Edits to a nanobody against a Rhizobiaceae PepSY domain-containing protein

The target is a PepSY domain-containing protein from Rhizobiaceae; the sequence used may be one domain of it.

Target sequence: MPATRILASGAMLAALASPALADEINMTPAITKTLTAAIRANDFECPVAKMAWTKEPTARGSIFKVRCGPDDGTGDVFVFAYRVTLTPSERLIVEEWE

Starting nanobody sequence: QVQLVESGGGLVQTGGSLRLSCAASGRVSSIYSMGWFRQAPGKEREFVSSIRLSDGRTFYANSVKGRFTISRDNAKNTVYLQMNSLKAEDTAVYYCAAAQFVPGDYPNEEFYNYWGQGTQVTVSS

Here is the predicted structure of the unmutated complex.
Amino acid sequence: MPATRILASGAMLAALASPALADEINMTPAITKTLTAAIRANDFECPVAKMAWTKEPTARGSIFKVRCGPDDGTGDVFVFAYRVTLTPSERLIVEEWE
Amino acid sequence: QVQLVESGGGLVQTGGSLRLSCAASGRVSSIYSMGWFRQAPGKEREFVSSIRLSDGRTFYANSVKGRFTISRDNAKNTVYLQMNSLKAEDTAVYYCAAAQFVPGDYPNEEFYNYWGQGTQVTVSS
Repeated sequence: MPATRILASGAMLAALASPALADEINMTPAITKTLTAAIRANDFECPVAKMAWTKEPTARGSIFKVRCGPDDGTGDVFVFAYRVTLTPSERLIVEEWE
Repeated sequence: QVQLVESGGGLVQTGGSLRLSCAASGRVSSIYSMGWFRQAPGKEREFVSSIRLSDGRTFYANSVKGRFTISRDNAKNTVYLQMNSLKAEDTAVYYCAAAQFVPGDYPNEEFYNYWGQGTQVTVSS
């Protein structure tokens, strides 16, 4: 019987095939507004969400790395980041990015 | 850096069926949701249906529930819209769309980052 089992990517560490595929999000005003509001509602400092990237999902949901910055129309971002998790029930959980 | 190409539009009689396809290419691994919107002449574009790619959960506008079914083929990065019991009011240009982030189950088109060119569906007689 032909066993066409491709083992390579299934066994690889995330460092491998996947992390680079966690790509920068093409931010729209709706995405910016929603991420900013969620981060601020959790009492974190976020004048405006400026950049975000998709990361490997977990059992908790889809993972996004977000960097906020000053609300000054520039591309400047803070050195710290947040983890925003969009759960299967479509709630947003905000944590500091470790 | 995601391209979406729709196909399967055409002319069909009232009560008939049609299946639309949307193939995604490029950086498809970052897509959270794919779906369909439609726009009739002189009207605002409206949500039709979407599917969450992580687990296949589907969403439908009330106007199409029970008649339309969205599905996907993971191996081909393709989403389908099976449209049954078509009515004249289903006449529109149908657009495939993809989003990298969509909170809640309200498929506000403002979250959709990528759009196809549209495919015409015309329901006659």

None of these proteins was made or tested: the structures, like the effects on binding, are computed predictions. Residues are numbered sequentially along each chain.

1. The first mutant was R52F/Q100F/F111D. In the starting design, the binder's Arg52 (CDR2) formed a salt bridge with the target's Glu90 and a side-chain hydrogen bond to the backbone of Pro88. In CDR3, Gln100 packed against Ile25 and hydrogen-bonded to the backbone of Asn26, while Phe111 lay against Ala30, Ile31 and Thr34. Now, when it comes to R52F/Q100F/F111D, predicted binding to the target got far worse, and the starting design remained the incumbent. The mutant's placement was too uncertain to read new contacts from. A likely factor is charge: the edits removed a positive group facing Glu90 and put an acid where an aromatic ring had met a largely greasy helix.

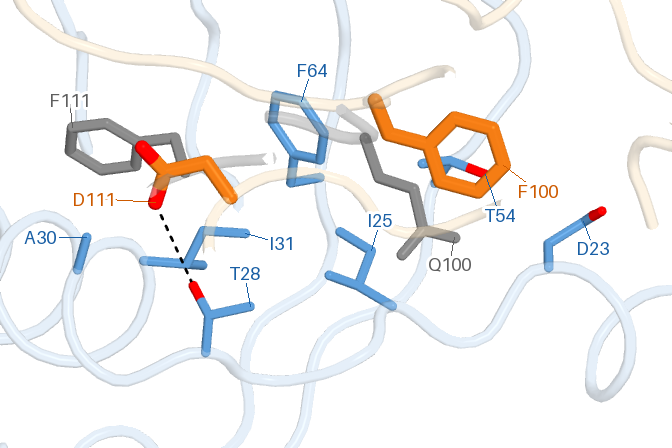
Close-up of Q100F and F111D, with the old side chains gray, the new ones orange and target residues including Ile25, Ile31 and Phe64 blue. These views use one predicted model apiece and draw its polar contacts as dashes; only those that persist from model to model count as bonds in the text.

2. The next mutant, S30H/V102E/F111I, touched two loops. The binder's Ser30 (CDR1) made only slight contact with the target's Asp23 and Thr54, and Val102 (CDR3) only grazed Leu86. Phe111 was again the residue with real packing, on Ala30, Ile31 and Thr34. S30H/V102E/F111I in the binder, when compared with the incumbent, produced much looser predicted binding, so nothing was carried forward. No dependable interface was modelled for it. Isoleucine is greasy but smaller than phenylalanine and has no ring, so it may have filled the helix-facing site poorly; the other edits could also have contributed.

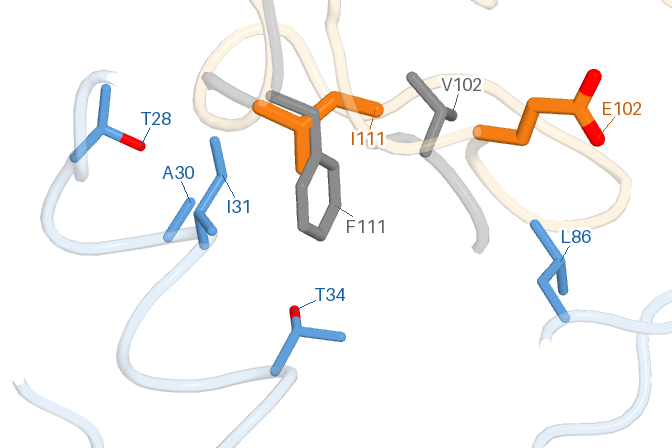
Close-up of V102E and F111I, with the target's Thr28, Ala30, Ile31, Thr34 and Leu86.

3. S29A/Y32W changed two CDR1 positions. The binder's Ser29 had no lasting contact with the target, whereas Tyr32 packed on Ser62 and Leu86. Computed for S29A/Y32W: much weaker binding to the target, and the incumbent stayed. Yet the modelled contacts had grown. Trp32 kept Ser62 and Leu86 and added Pro57 and Gly61, Ala29 rested on Glu56, and Ser30 gained a hydrogen bond to Asp23 and packing against it. These contacts don't explain the loss. One possibility is that alanine, lacking serine's hydroxyl, suited the polar surroundings less well.

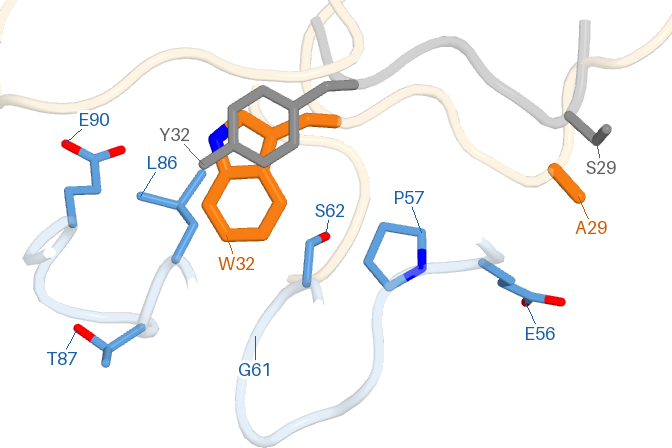
Close-up of S29A and Y32W, with the target's Glu56, Pro57, Gly61, Ser62 and Leu86 among the residues drawn.

4. Y32W/N113Q took up the tryptophan again, this time with a CDR3 edit. The binder's Tyr32 packed on the target's Ser62 and Leu86, and the side chain of Asn113 hydrogen-bonded to the backbone of Asn26. The model suggested that Y32W/N113Q left affinity for the target higher than before, and this mutant became the incumbent. Trp32 again reached Pro57 and Gly61 as well as Ser62 and Leu86. Gln113 kept the hydrogen bond and added packing on Asn26 and Ile31, though Glu110 lost its backbone hydrogen bond to Thr28. The larger side chains probably covered more surface without giving up the polar contact. With Trp32 common to this mutant and the last, the difference lay in S29A, N113Q or both.

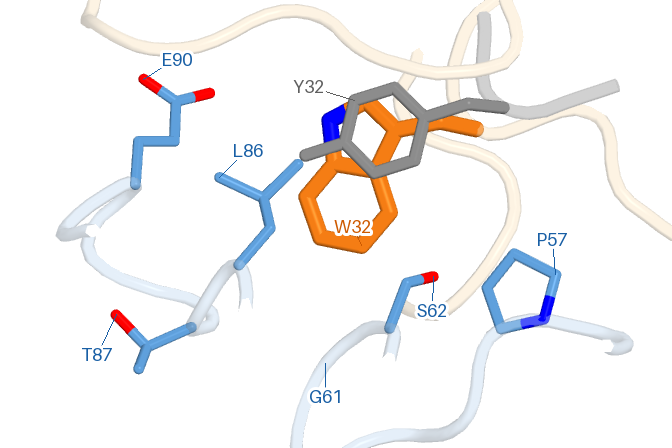
Close-up of Y32W, with the target's Pro57, Gly61, Ser62, Leu86, Thr87 and Glu90.

5. F111V/Q113L altered neighboring parts of CDR3. In the incumbent, the binder's Phe111 packed on the target's Ala30, Ile31 and Thr34, while Gln113 hydrogen-bonded to the backbone of Asn26 and packed on Asn26 and Ile31. Now, when it comes to F111V/Q113L, binding was predicted to get far worse, and the edits were dropped. The model gave no trustworthy arrangement of the new side chains. Valine is much smaller than phenylalanine, and leucine cannot make glutamine's side-chain hydrogen bond, so both packing and polarity may have suffered.

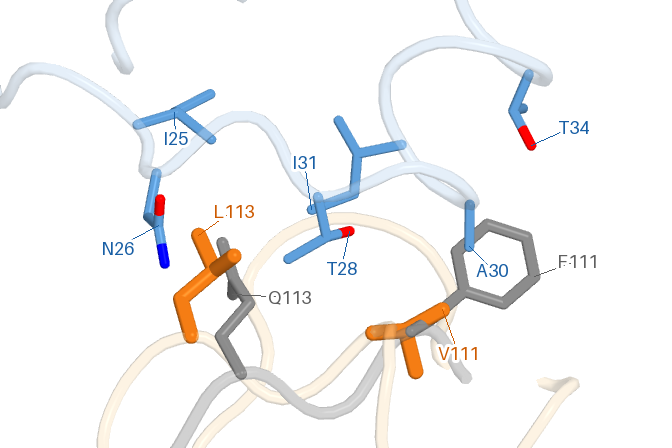
Close-up of F111V and Q113L, with the target's Ile25, Asn26, Thr28, Ala30, Ile31 and Thr34.

6. S54I/P103V/Y106R combined one CDR2 edit with two in CDR3. The binder's Ser54 packed on the target's Pro57 and Thr58; Pro103 lightly met Thr34, Leu86 and Glu90; Tyr106 had no stable partner. S54I/P103V/Y106R in the binder, when compared with the incumbent, produced tighter predicted binding and became the new incumbent. Ile54 packed on Pro57 and Pro88, Val103 on Leu86, and Arg106 formed a salt bridge with Glu90. Glu110 recovered its backbone hydrogen bond to Thr28, while Gln100 lost its hydrogen bonds to the backbone of Glu24 and Asn26. Greasy side chains beside prolines and leucine, and a positive one beside an acid, make plausible reasons, but the three edits were not separated.

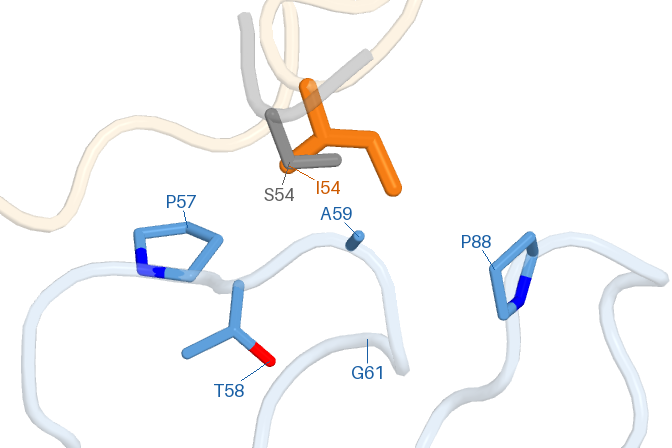
Close-up of S54I, with the target's Pro57, Thr58, Ala59, Gly61 and Pro88.

7. R52M/G104E/Y114K returned to CDR2 and CDR3. The binder's Arg52 held Glu90 by a salt bridge, packed on Pro88 and hydrogen-bonded to its backbone. Gly104 made a backbone hydrogen bond to Glu90, and Tyr114 came only lightly against Asn26. Computed for R52M/G104E/Y114K: far weaker binding to the target, leaving the incumbent in place. No reliable contacts could be assigned to the new residues. Around Glu90, the mutant exchanged a positive charge for a neutral side chain and added a negative one, which would be expected to be unfavorable.

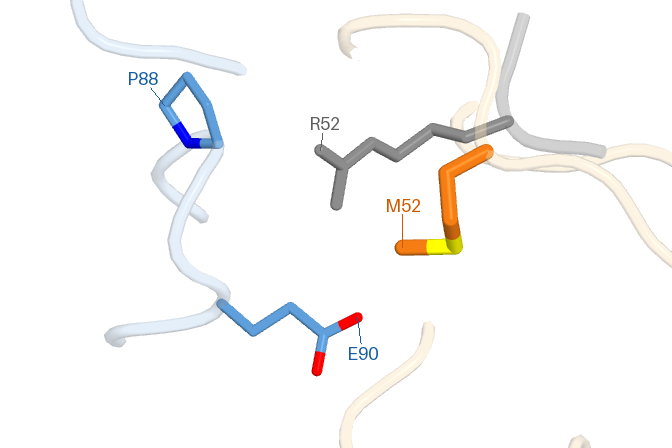
Close-up of R52M, with the target's Pro88 and Glu90.

8. I54S/R106A changed two positions where the binder's Ile54 packed on the target's Pro57 and Pro88 and Arg106 formed a salt bridge with Glu90. The model suggested that I54S/R106A left affinity for the target lower than before, and the incumbent stood. Ser54 moved to Pro57 and Thr58, and Ala106 found no stable partner. Ser29 and Gln100 gained hydrogen bonds, to Asp23 and to the backbone of Glu24, but Phe101 lost its packing on Leu86. The likely cost was the loss of greasy surface at one site and charge at the other, in proportions this mutant cannot show.

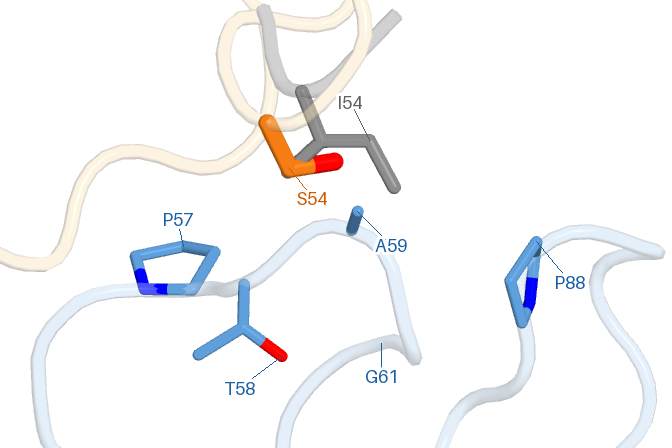
Close-up of I54S, with the target's Pro57, Thr58, Ala59, Gly61 and Pro88.

9. S29I/N108L placed greasy residues in CDR1 and CDR3. The binder's Ser29 packed on the target's Glu56, and Asn108 made slight contact with Ala30. Now, when it comes to S29I/N108L, predicted binding got worse, and neither edit was kept. Ile29 still lay on Glu56, but Leu108 had no lasting contact. Ser30 gained packing on Asp23, and Gln100 a hydrogen bond to the backbone of Asn26, so the contacts alone don't account for the decline. A greasy side chain beside a charged glutamate is one possible penalty.

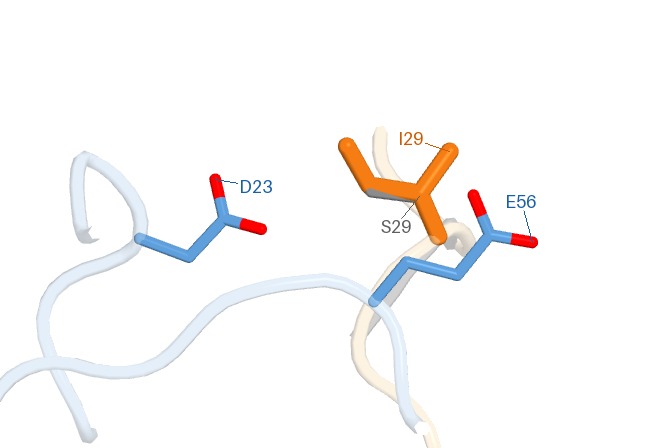
Close-up of S29I, with the target's Asp23 and Glu56.

10. S29G/F101V/G104Y reached the middle of the interface. The binder's Phe101 (CDR3) packed on the target's Ile31, Thr34, Leu35, Phe64, Leu86 and Leu92. Ser29 lay on Glu56, and Gly104 made its backbone hydrogen bond to Glu90. S29G/F101V/G104Y in the binder, when compared with the incumbent, produced far looser predicted binding, and the incumbent was unchanged. Its modelled pose was not dependable enough to interpret. Valine probably left much of the greasy site around Phe101 unfilled, although the other edits may have done harm too.

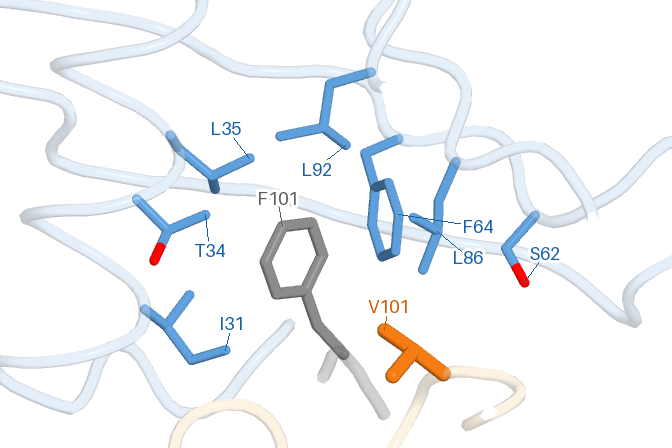
Close-up of F101V, with the target's Ile31, Thr34, Leu35, Ser62, Phe64, Leu86 and Leu92.

11. R52L/F101Y/G104N altered the same central region. The binder's Arg52 still engaged the target's Pro88 and Glu90, Phe101 still packed across Ile31, Thr34, Leu35, Phe64, Leu86 and Leu92, and Gly104 still hydrogen-bonded through its backbone to Glu90. Computed for R52L/F101Y/G104N: much weaker binding to the target, so the incumbent stayed. Again, no new contact could be assigned with confidence. Leucine cannot replace arginine's charge, and tyrosine brings a hydroxyl into greasy surroundings; either could have hurt.

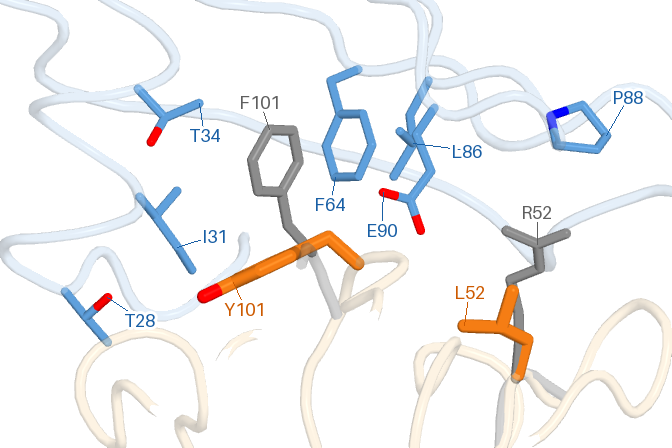
Close-up of R52L and F101Y laid onto the earlier design's pose, with target residues including Ile31, Phe64, Pro88 and Glu90.

12. R52G/Q100F removed one side chain and enlarged another. The binder's Arg52 made its salt bridge to the target's Glu90 and its contacts with Pro88, while Gln100 packed on Ile25. The model suggested that R52G/Q100F left affinity for the target far lower than before, and the incumbent held. Gly52 made no lasting contact, and Phe100 shifted to Thr54. Arg57 formed a salt bridge with Glu90, but Trp32 lost Pro57 and Gly61. The new Arg57 contact evidently did not make up for the rest; losing Arg52's charge and bulk is a likely part of the cost.

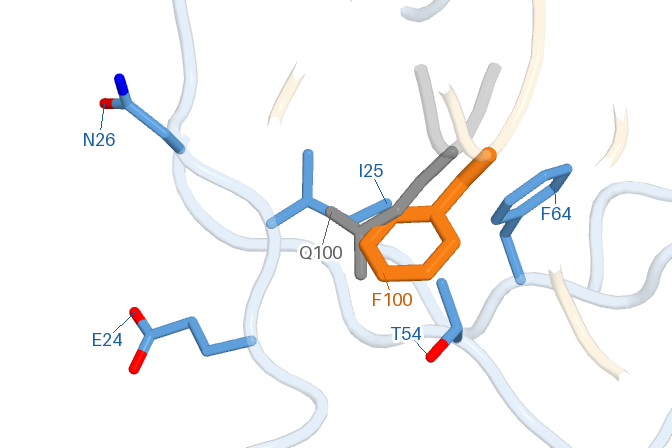
Close-up of Q100F, with the target's Glu24, Ile25, Asn26, Thr54 and Phe64.

13. S30R/I54V paired a CDR1 edit with one in CDR2. The binder's Ser30 hydrogen-bonded to the target's Asp23, and Ile54 packed on Pro57 and Pro88. Now, when it comes to S30R/I54V, predicted binding stayed about where it was, and the incumbent was retained. Arg30 formed a salt bridge with Asp23, hydrogen-bonded to the backbone of Leu21 and packed on Asp23, Thr54 and Lys55. Val54 had only slight contact with Thr58, and Gln113 lost its packing on Asn26 and Thr28. A favorable charge pairing may have been offset by the weaker packing elsewhere.

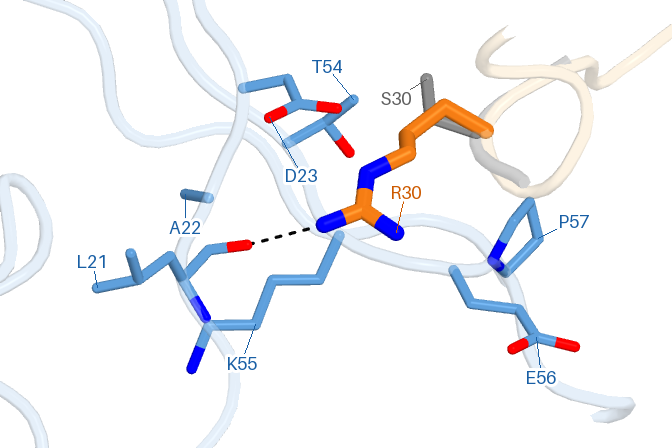
Close-up of S30R, with target residues including Leu21, Asp23, Thr54 and Lys55.

14. R52K/V102Y kept a positive charge in CDR2 and enlarged a CDR3 side chain. The binder's Arg52 had its salt bridge with the target's Glu90 and its contacts with Pro88; Val102 only brushed Leu86. R52K/V102Y in the binder, when compared with the incumbent, produced tighter predicted binding, and both edits were carried forward. Lys52 kept the salt bridge and packed on Glu90, but lost Pro88. Tyr102 remained a light contact, near Leu86 and Glu90. Arg27 gained a hydrogen bond to the backbone of Ala22 and packing on Asp23, while Ser30 lost its hydrogen bond to Asp23. Retained charge may explain why lysine was tolerated; the contacts don't settle why the pair improved on the incumbent.

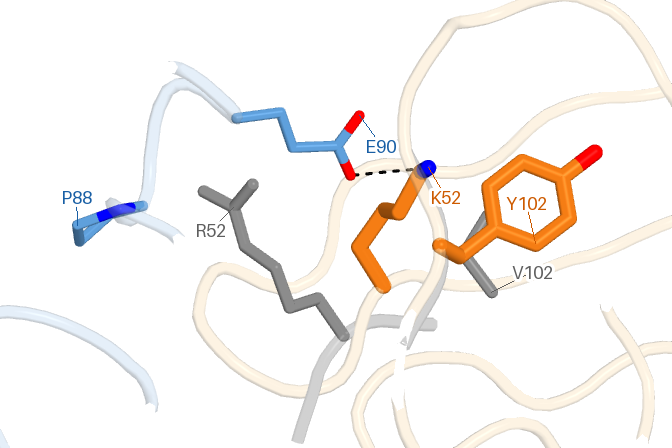
Close-up of R52K and V102Y, with the target's Pro88 and Glu90.

15. F111T/Y114V changed two aromatic residues of CDR3. The binder's Phe111 packed on the target's Ala30, Ile31 and Thr34, while Tyr114 made slight contact with Asn26. Computed for F111T/Y114V: far weaker binding to the target, and the incumbent remained. The new side chains could not be placed reliably. Threonine is smaller and more polar than phenylalanine, so it probably gave up much of the packing against the helix.

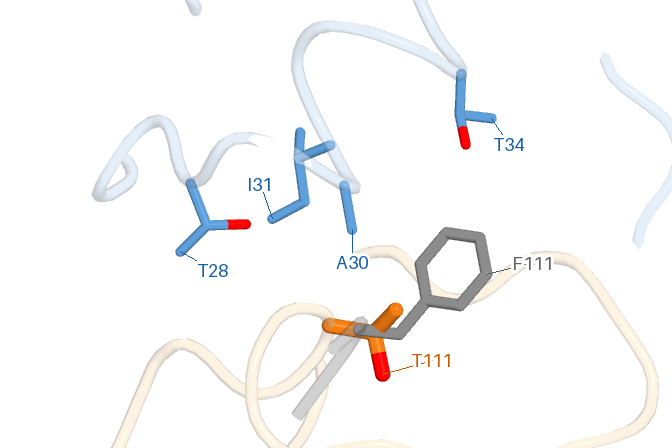
Close-up of F111T, with the target's Thr28, Ala30, Ile31 and Thr34.

16. S30Y/F101Y put tyrosine in CDR1 and CDR3. The binder's Ser30 lightly touched the target's Thr54, Lys55 and Pro57, and Phe101 packed on Ile31, Thr34, Leu35, Phe64 and Leu92. The model suggested that S30Y/F101Y left affinity for the target far lower than before, and the edits were not kept. It offered no firm picture of the altered interface. The added hydroxyl at position 101 may again have sat badly among greasy residues, though S30Y could share the blame.

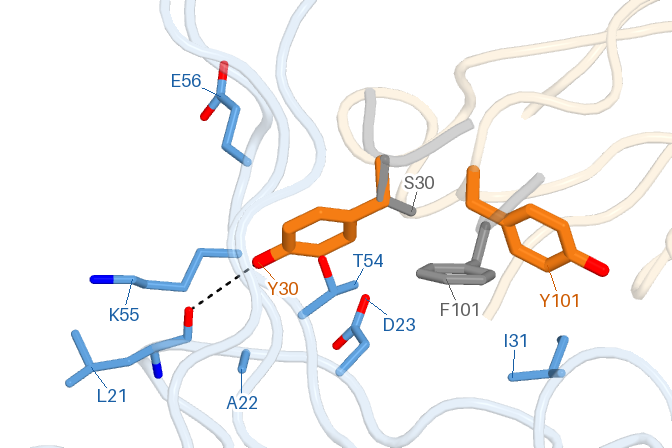
Close-up of S30Y and F101Y, with target residues including Asp23, Ile31, Thr54 and Lys55.

The overall best was therefore the R52K/V102Y mutant, which also carried Y32W, S54I, P103V, Y106R and N113Q. Its binding was predicted to be far better than the starting design's.

Final nanobody sequence: QVQLVESGGGLVQTGGSLRLSCAASGRVSSIWSMGWFRQAPGKEREFVSSIKLIDGRTFYANSVKGRFTISRDNAKNTVYLQMNSLKAEDTAVYYCAAAQFYVGDRPNEEFYQYWGQGTQVTVSS

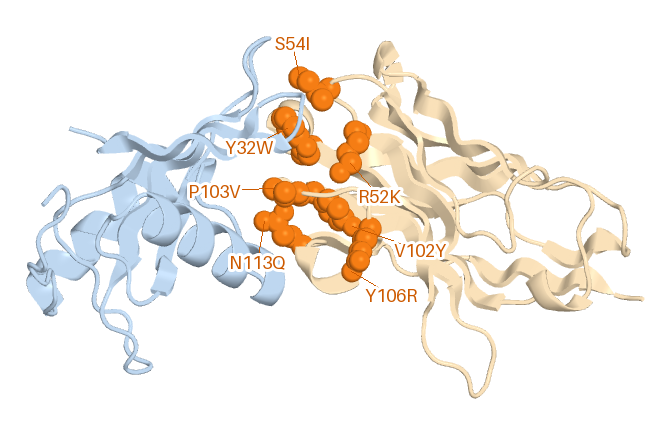
The whole final complex, with the target pale blue, the binder pale orange and the side chains that differ from the start shown as orange spheres.

What this target wants from a binder, as far as the predictions go, is a greasy, aromatic CDR3 center bordered by well-placed positive charge. They favor phenylalanine at binder position 101, facing the target's Ile31, Thr34, Leu35, Phe64 and Leu92, and at 111, against Ala30, Ile31 and Thr34. Valine and tyrosine at 101, and aspartate, isoleucine, valine and threonine at 111, all came with large predicted losses, but always alongside other edits.

Near Glu90, the predictions favor a positive side chain at position 52. Lysine was accepted, while phenylalanine, methionine, leucine and glycine all appeared in much weaker mutants. Arg57 also pairs with Glu90 in the final model. Arg106 did so when introduced, but that contact is absent from the final interface, so its value is less certain. Extra acid near Glu90 looks unwise, and Gly104, whose backbone bonds to Glu90, is best left alone: glutamate, tyrosine and asparagine there all accompanied large losses.

At the edge, tryptophan at 32 suits the surface around Gly61, Ser62, Leu86 and Thr87, though its benefit depended on the accompanying edits. Isoleucine at 54 suits Pro88, and glutamine at 113 combines packing on Thr28 and Ile31 with a hydrogen bond to the backbone of Asn26. The predictions give no support for replacing Ser29, or for phenylalanine at 100. Arginine at 30 can pair with Asp23, but brought no overall gain when tried with I54V. Because every mutant combined edits, these preferences are best tested next as single changes.